Editing a nanobody against a Halococcus protein

The target is the halobacterial output domain-containing protein from Halococcus, possibly a single domain of it.

Target sequence: MSTTESLTNRERVENALAALLETDENGNSYRYFRASDLNDIDPEVSGAIAGSHLPTIEEESPLSNGLVVDRYTDTDCGPTLWTVRREQ

Starting nanobody, numbered sequentially along the chain: QVQLVESGGGLVQPGGSLRLSCAASGFTFSNYFMNWYRQVPGQGLEWVTSIALGGITFYADSVKGRFTVSRDNPKSTVSLQMNSLKPEDTGVYYCMAHRVLDRLDKHWGQGTQVTVSS

The predicted pose of the binder on its target:
């Protein structure tokens, strides 16, 4: 058994997304973000790392832990804006 | 006024343990990510660990398995248990509070010295 196993980059991105959704005083369960914003949560997740995983996470949503990632802005408006929420 | 005060630093031999504490005031502690950074001699400021509002933790690879971060929202404190300390862990440890996605709202403590030496 290993309690110190390294996380893959994909796992780091998913953990950072889950952290964005922890506690909201108003009960809201979604957040807007850009790929680079995840670096504020986990400094080892660069914008490039997050950006390389977010499209696949979007395609695979809902994830097994209930996270749903969607693209919020269209492609002709600067950096992609994403949303993350829990199912329902 | 916002204030973060670190404590618990000191001199310890390699392989030893220390527990750092950071006491917060002047803001709604439960709405902030809490972070530990360190200034290692001869290197820049290095991120060590973070703990999210609801308790998800993040660790730099260099400390994973040796350090444990925790928070106590009712007491407005965050703690860092440091085990199996190495000389390269020597530095000034800073507590930092920030609201994710509010890039201008970061607050830093004054730091506490940790020295790991024979």
């Amino acid at each position: 058994m290993s309690t110190t196993e390294s996380l893959t980059n994909r796992e780091r991105v998913e953990n950072a997304l889950a952290a964005l959704l922890e506690t909201d005083e108003n009960g809201n369960s979604y957040r807007y973000f850009r790929a680079s914003d995840l670096n504020d949560i986990d400094p080892e997740v660069s914008g490039a790392i997050a950006g390389s995983h977010l499209p696949t996470i979007e395609e695979e949503s809902p994830l097994s832990n209930g996270l749903v990632v969607d693209r919020y802005t269209d492609t002709d408006c600067g950096p992609t804006l994403w949303t993350v929420r829990r199912e329902q | 006024q916002v204030q973060l005060v670190e404590s618990g630093g000191g001199l310890v031999q390699p392989g030893g343990s220390l527990r750092l504490s950071c006491a917060a005031s002047g803001f709604t502690f439960s709405n902030y990510f809490m972070n530990w950074y360190r200034q290692v001699p001869g290197q820049g400021l290095e991120w060590v660990t973070s703990i999210a509002l609801g308790g998800i933790t993040f660790y730099a690879d260099s400390v994973k398995g040796r350090f444990t971060v925790s928070r106590d929202n009712p007491k407005s404190t965050v703690s860092l248990q440091m085990n199996s300390l190495k000389p390269e862990d020597t530095g000034v440890y800073y507590c930092m509070a920030h609201r994710v996605l509010d890039r201008l709202d970061k607050h830093w403590g004054q730091g506490t010295q940790v020295t790991v030496s024979s």

All structures and binding outcomes here are predicted rather than measured.

The first candidate is G54H, which puts an imidazole ring on a glycine in the binder's CDR2. The starting design, our initial reference, has no reliable docking position, so G54 has no contacts to assign. Here's the deal with G54H: it is predicted to bind the target worse. Its placement is also uncertain, leaving no structural explanation.

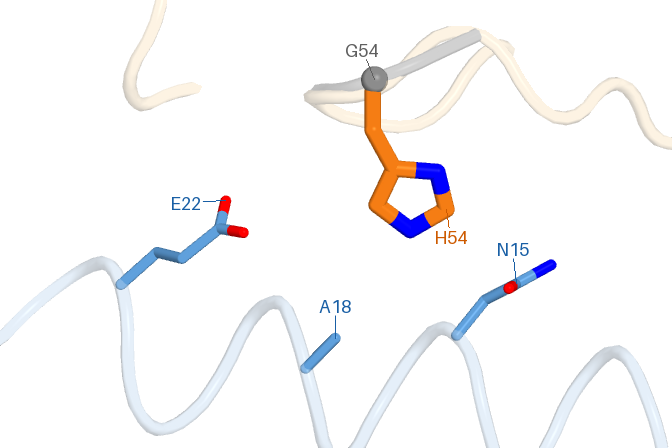
G54H near target N15, A18 and E22, with the old binder laid onto the new pose, the old side chain gray, the new one orange and target residues blue. In every panel, a dashed line is a polar contact in that particular model; the discussion ignores those that don't recur across predictions.

I56G strips the side chain from a nearby CDR2 isoleucine, whose partners are likewise unknown. Adding I56G to the binder should make binding weaker, according to the prediction. The complex is still too uncertain to say why, and the starting design remains the reference.

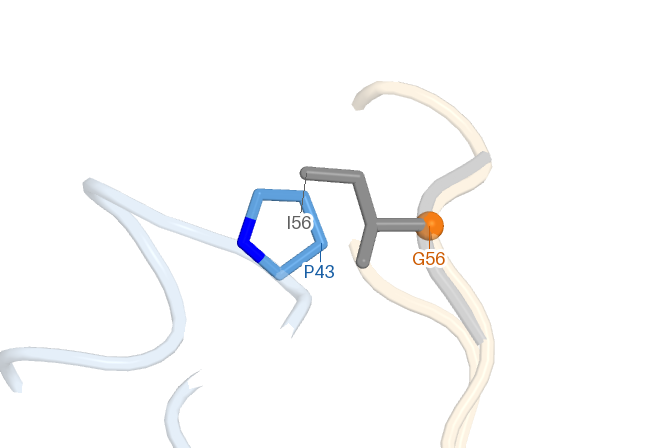
I56G and target P43, with the old binder laid onto the new pose.

G54K returns to the unplaced CDR2 glycine with a long, positively charged side chain. Here G54K raises predicted binding. The binder now docks convincingly, with K54 resting against target E22 and making a backbone hydrogen bond to it. A flexible cation probably suits this acidic neighbor better than glycine or a mostly neutral histidine does. This candidate becomes the reference.

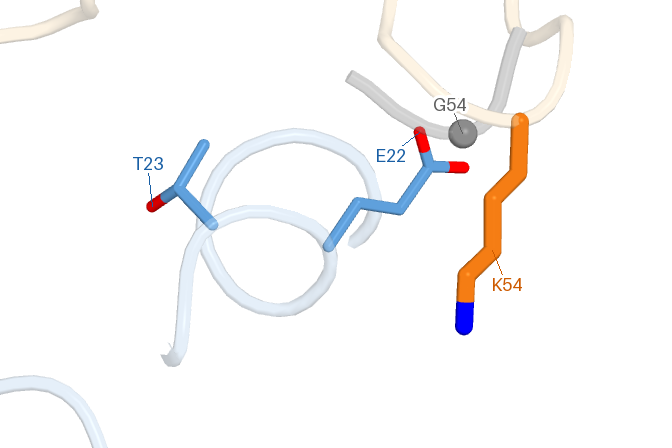
G54K beside target E22 and T23.

T57P+L101P puts prolines in two loops. In CDR2, T57 has no consistent partner, while in CDR3, L101 lies against target L20 and D37 and makes a backbone hydrogen bond to D40. If you make T57P+L101P in this binder, predicted binding goes down. P57 stays unengaged, and P101 only grazes target R31, D37 and D40. Losing leucine's reach and the backbone bond is a plausible cause, though P57 may contribute too.

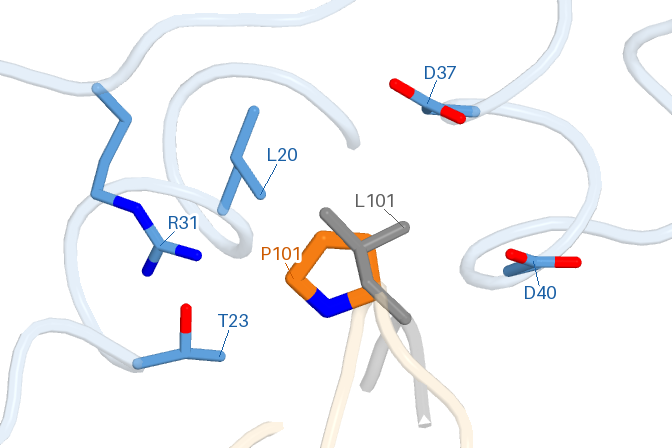
L101P among target L20, T23, R31, D37 and D40.

A52V enlarges a CDR2 alanine that sits against target A19. The predicted consequence of A52V is greatly weakened binding. The binder no longer finds a dependable position. Two facing alanines suggest a close fit, with too little room for a branched valine.

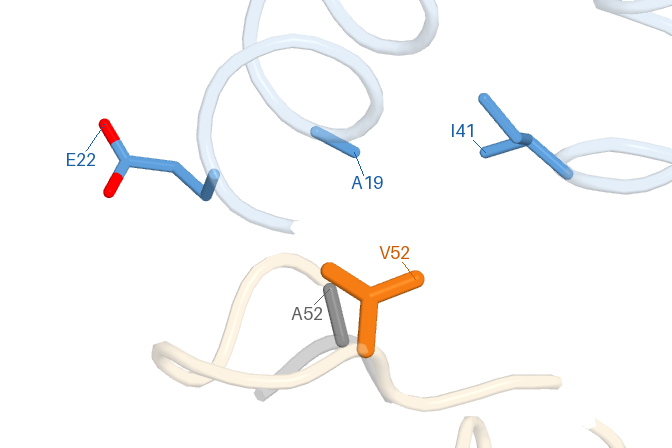
A52V with target A19, E22 and I41.

F58Y adds a hydroxyl to the CDR2 ring that covers target N15, A16, A19, I41 and D42. The story with F58Y is that it binds far worse in the model. No trustworthy arrangement remains to inspect, but the ring's original surroundings suggest that a hydroxyl would be crowded, or buried without a partner.

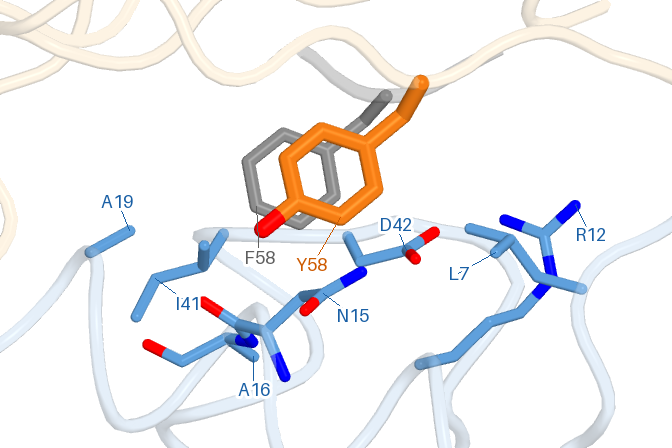
F58Y among target residues including N15, A16, A19, I41 and D42.

K54R exchanges one cation for another where CDR2 leans on target E22 and bonds to it through the backbone. Here K54R keeps predicted binding about steady. Arginine reproduces both interactions, so either long, positive side chain appears to serve. The reference keeps lysine.

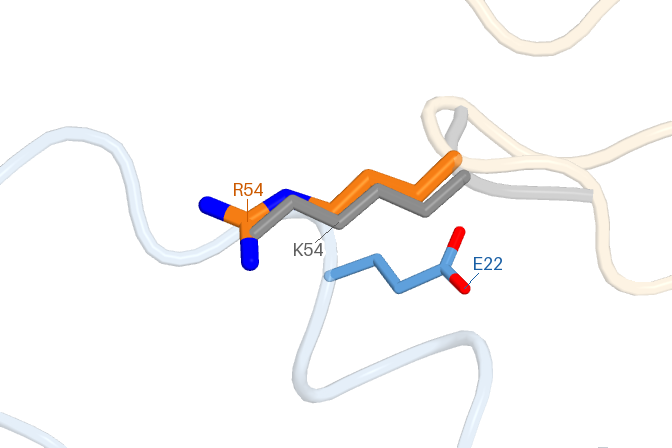
K54R next to target E22.

V100H replaces a CDR3 valine that touches target I41. Adding V100H is expected to make binding weaker. H100 finds no lasting contact, and although binder H98 gains a hydrogen bond to the backbone of target D40, binder R99 loses its salt bridge to target E25. The polar ring is probably a poor substitute for valine against an isoleucine, and it seems to disturb the rest of the loop.

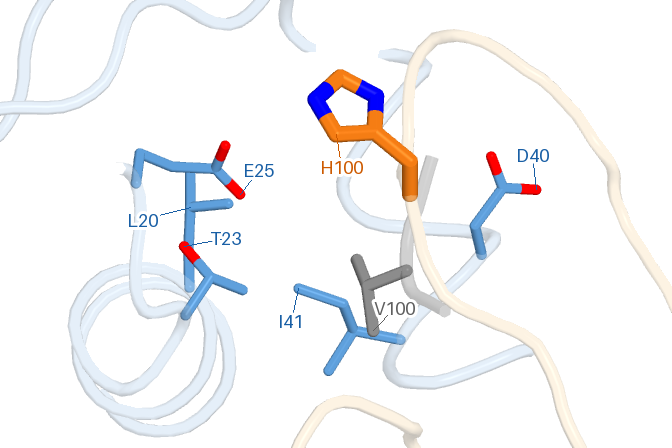
V100H with target L20, T23, E25, D40 and I41.

L53F introduces an aromatic ring in CDR2, where leucine contacts target E22 and T23 and makes a backbone hydrogen bond to E22. If you make L53F, computed binding falls sharply. The docking becomes uncertain, perhaps because the larger, rigid side chain keeps the loop from settling against the target.

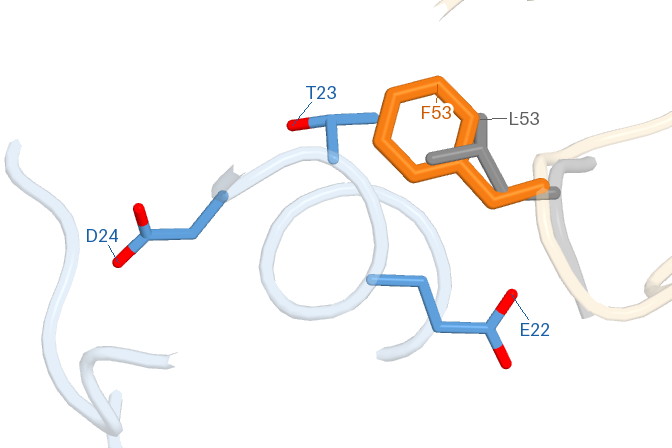
L53F beside target E22, T23 and D24.

Y59R+L101T changes a CDR2 tyrosine that just brushes target R12 and E44, together with the CDR3 leucine that engages target L20, D37 and D40. The modelled consequence is weakened binding. R59 remains as peripheral as the tyrosine, and T101 only skims target T23 and R31. Binder K64 leaves the like charge of target R12 and hydrogen bonds to the backbone of target E5, while binder H98 bonds to the backbone of target D40. These gains apparently fail to offset the missing leucine, though the two edits cannot be separated.

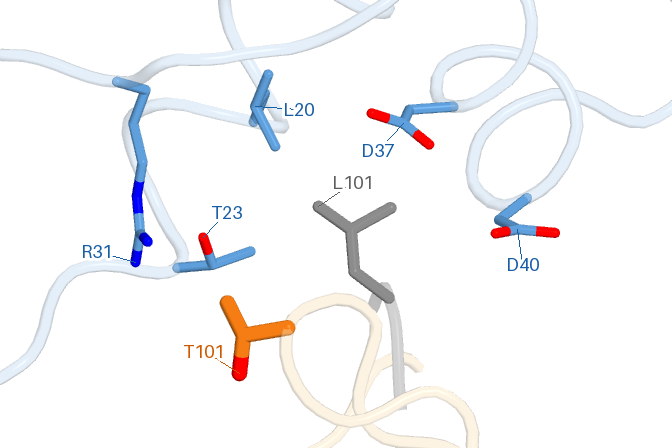
L101T among target L20, T23, R31, D37 and D40.

I56T puts a smaller, polar residue in CDR2, where the reference's isoleucine lies across target A18, A19 and E22. With this variant, the prediction is that it binds worse. T56 makes a hydrogen bond to target E22 but gives up the packing. Covering the two alanines on this helix seems to be worth more than the added bond.

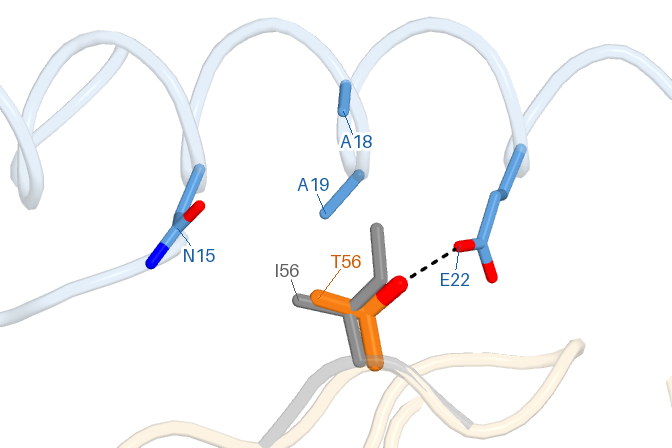
I56T with target N15, A18, A19 and E22.

A52N+I56V enlarges the CDR2 alanine facing target A19 and trims the isoleucine over target A18, A19 and E22. Adding this pair is predicted to make binding much weaker. No reliable docking survives. Crowding at position 52 would agree with A52V, but the shorter side chain at 56 could also cost something.

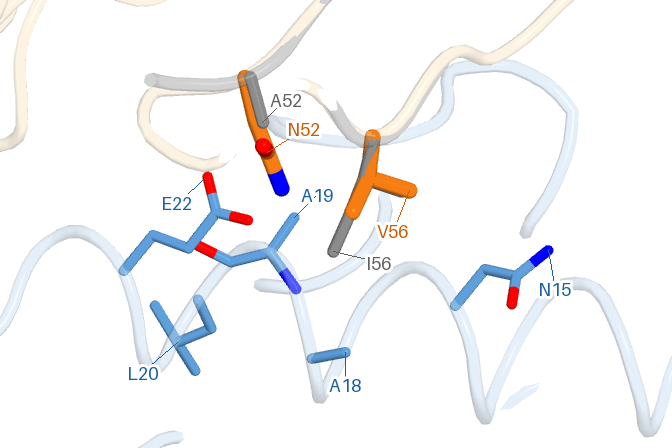
A52N+I56V laid onto the earlier design's pose, with target N15, A18, A19, L20 and E22.

S50N+L53P alters two CDR2 residues. S50 scarcely reaches target I41, while L53 rests on target E22 and T23, with a backbone hydrogen bond to E22. Here S50N+L53P raises predicted binding greatly. N50 hydrogen bonds to the backbone of target I41, and P53 keeps the packing on E22 and T23. Proline has no amide hydrogen to donate, but binder G55 now supplies a backbone bond to target E22, and binder V100 picks up target L20. Asparagine's longer reach and a stiffer loop may both help, though neither edit is tested alone. Both join G54K in the reference.

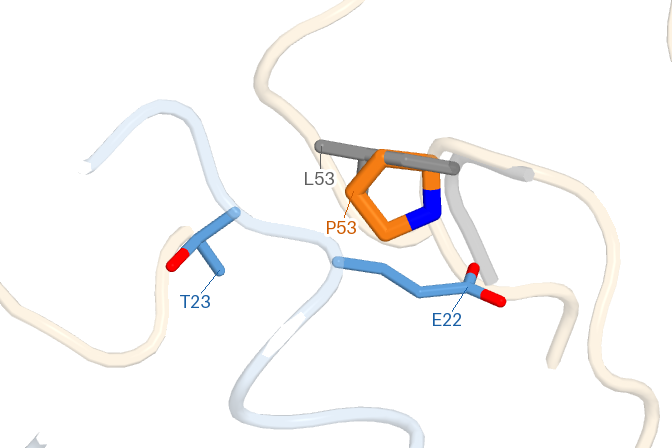
L53P against target E22 and T23.

I56N places an amide where the CDR2 isoleucine still spans target A18, A19 and E22. If you make I56N in this binder, expected binding drops. N56 touches and hydrogen bonds to target E22 but loses both alanines, while binder V100 gains contact with target R31. As with threonine, a polar bond seems a poor trade for nonpolar coverage of the helix.

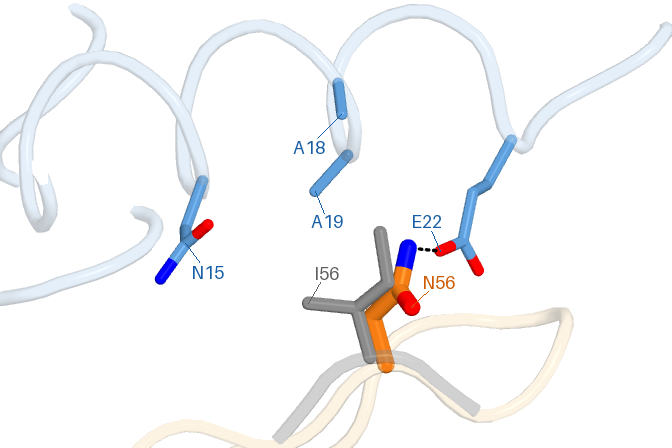
I56N with target N15, A18, A19 and E22.

F33H changes the CDR1 phenylalanine that nestles against target A19, T23 and I41. The computed consequence is severely weakened binding. The binder's placement becomes unreliable, which suggests that a smaller, more polar ring cannot stand in for phenylalanine on this largely hydrophobic patch.

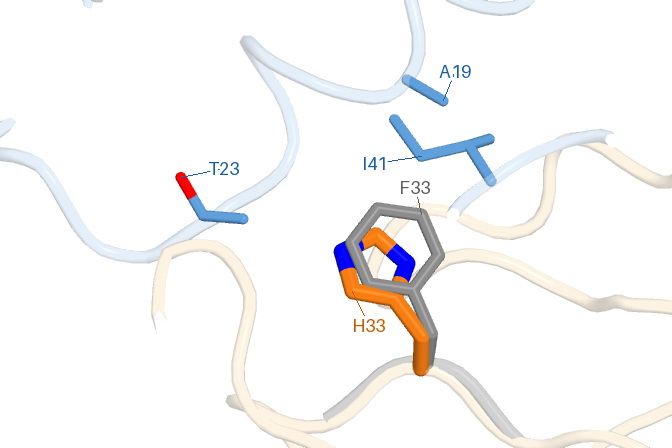
F33H laid onto the earlier design's pose, with target A19, T23 and I41.

R103G removes a CDR3 arginine that forms salt bridges with target D37 and D40. The upshot for R103G is that it is predicted to bind about the same. G103 makes no persistent contact, so the bridges apparently add little net benefit, as often happens when charges can be satisfied by water instead. The reference retains arginine.

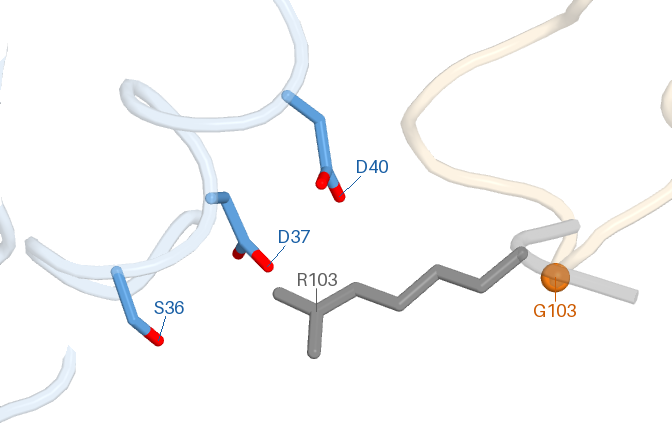
R103G near target S36, D37 and D40.

R99K swaps cations at a CDR3 position that has no stable target partner in the current reference. Adding R99K should make binding tighter, by the prediction. K99 has no stable partner either, and binder V100 loses its contact with target L20, so the contacts do not explain the gain. The edit is carried forward.

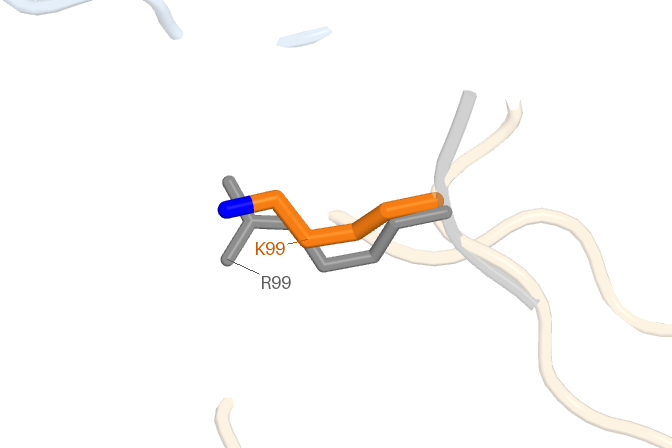
R99K, with no target residue close enough to be drawn.

The best design overall is S50N+L53P+G54K+R99K, which has a confidently modelled interface and is predicted to bind far better than the start.

Its sequence is: QVQLVESGGGLVQPGGSLRLSCAASGFTFSNYFMNWYRQVPGQGLEWVTNIAPKGITFYADSVKGRFTVSRDNPKSTVSLQMNSLKPEDTGVYYCMAHKVLDRLDKHWGQGTQVTVSS

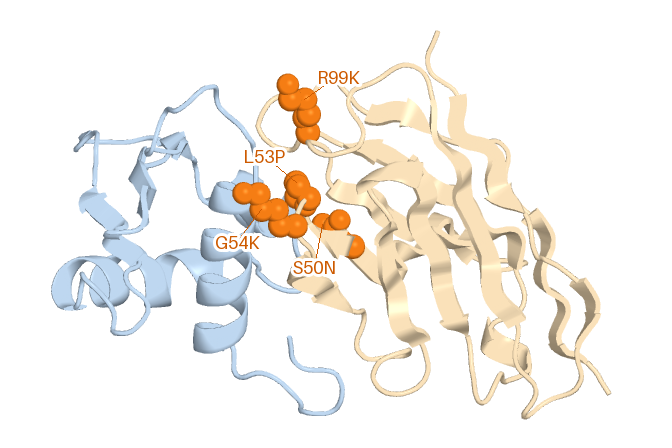
The whole final complex, with the target pale blue, the binder pale orange and the side chains that differ from the start as orange spheres.

The predictions favor a binder that fits closely over the nonpolar surface around target A19 and I41. Binder F33, A52, I56 and F58 carry that fit, with phenylalanines preferred at 33 and 58, a very small side chain at 52 and an aliphatic one at 56. In CDR3, V100 and L101 extend the packing across target L20, R31, D37 and I41. Both appear best left hydrophobic, although L101 is only ever changed alongside another residue.

Around that core, the models favor hydrogen bonds involving backbone: binder N50 to the main chain of target I41, and the main chain of binder K54 and G55 to target E22. Proline at 53 works in combination with N50, and position 54 takes lysine or arginine. Lysine is preferred at 99 for no visible reason, while the salt bridges from binder R103 look dispensable.

What the predictions advise against in the binder is extra bulk at 52 or 53, a hydroxyl on the ring at 58, histidine at 33 or 100, and a polar side chain at 56, even one that gains a hydrogen bond.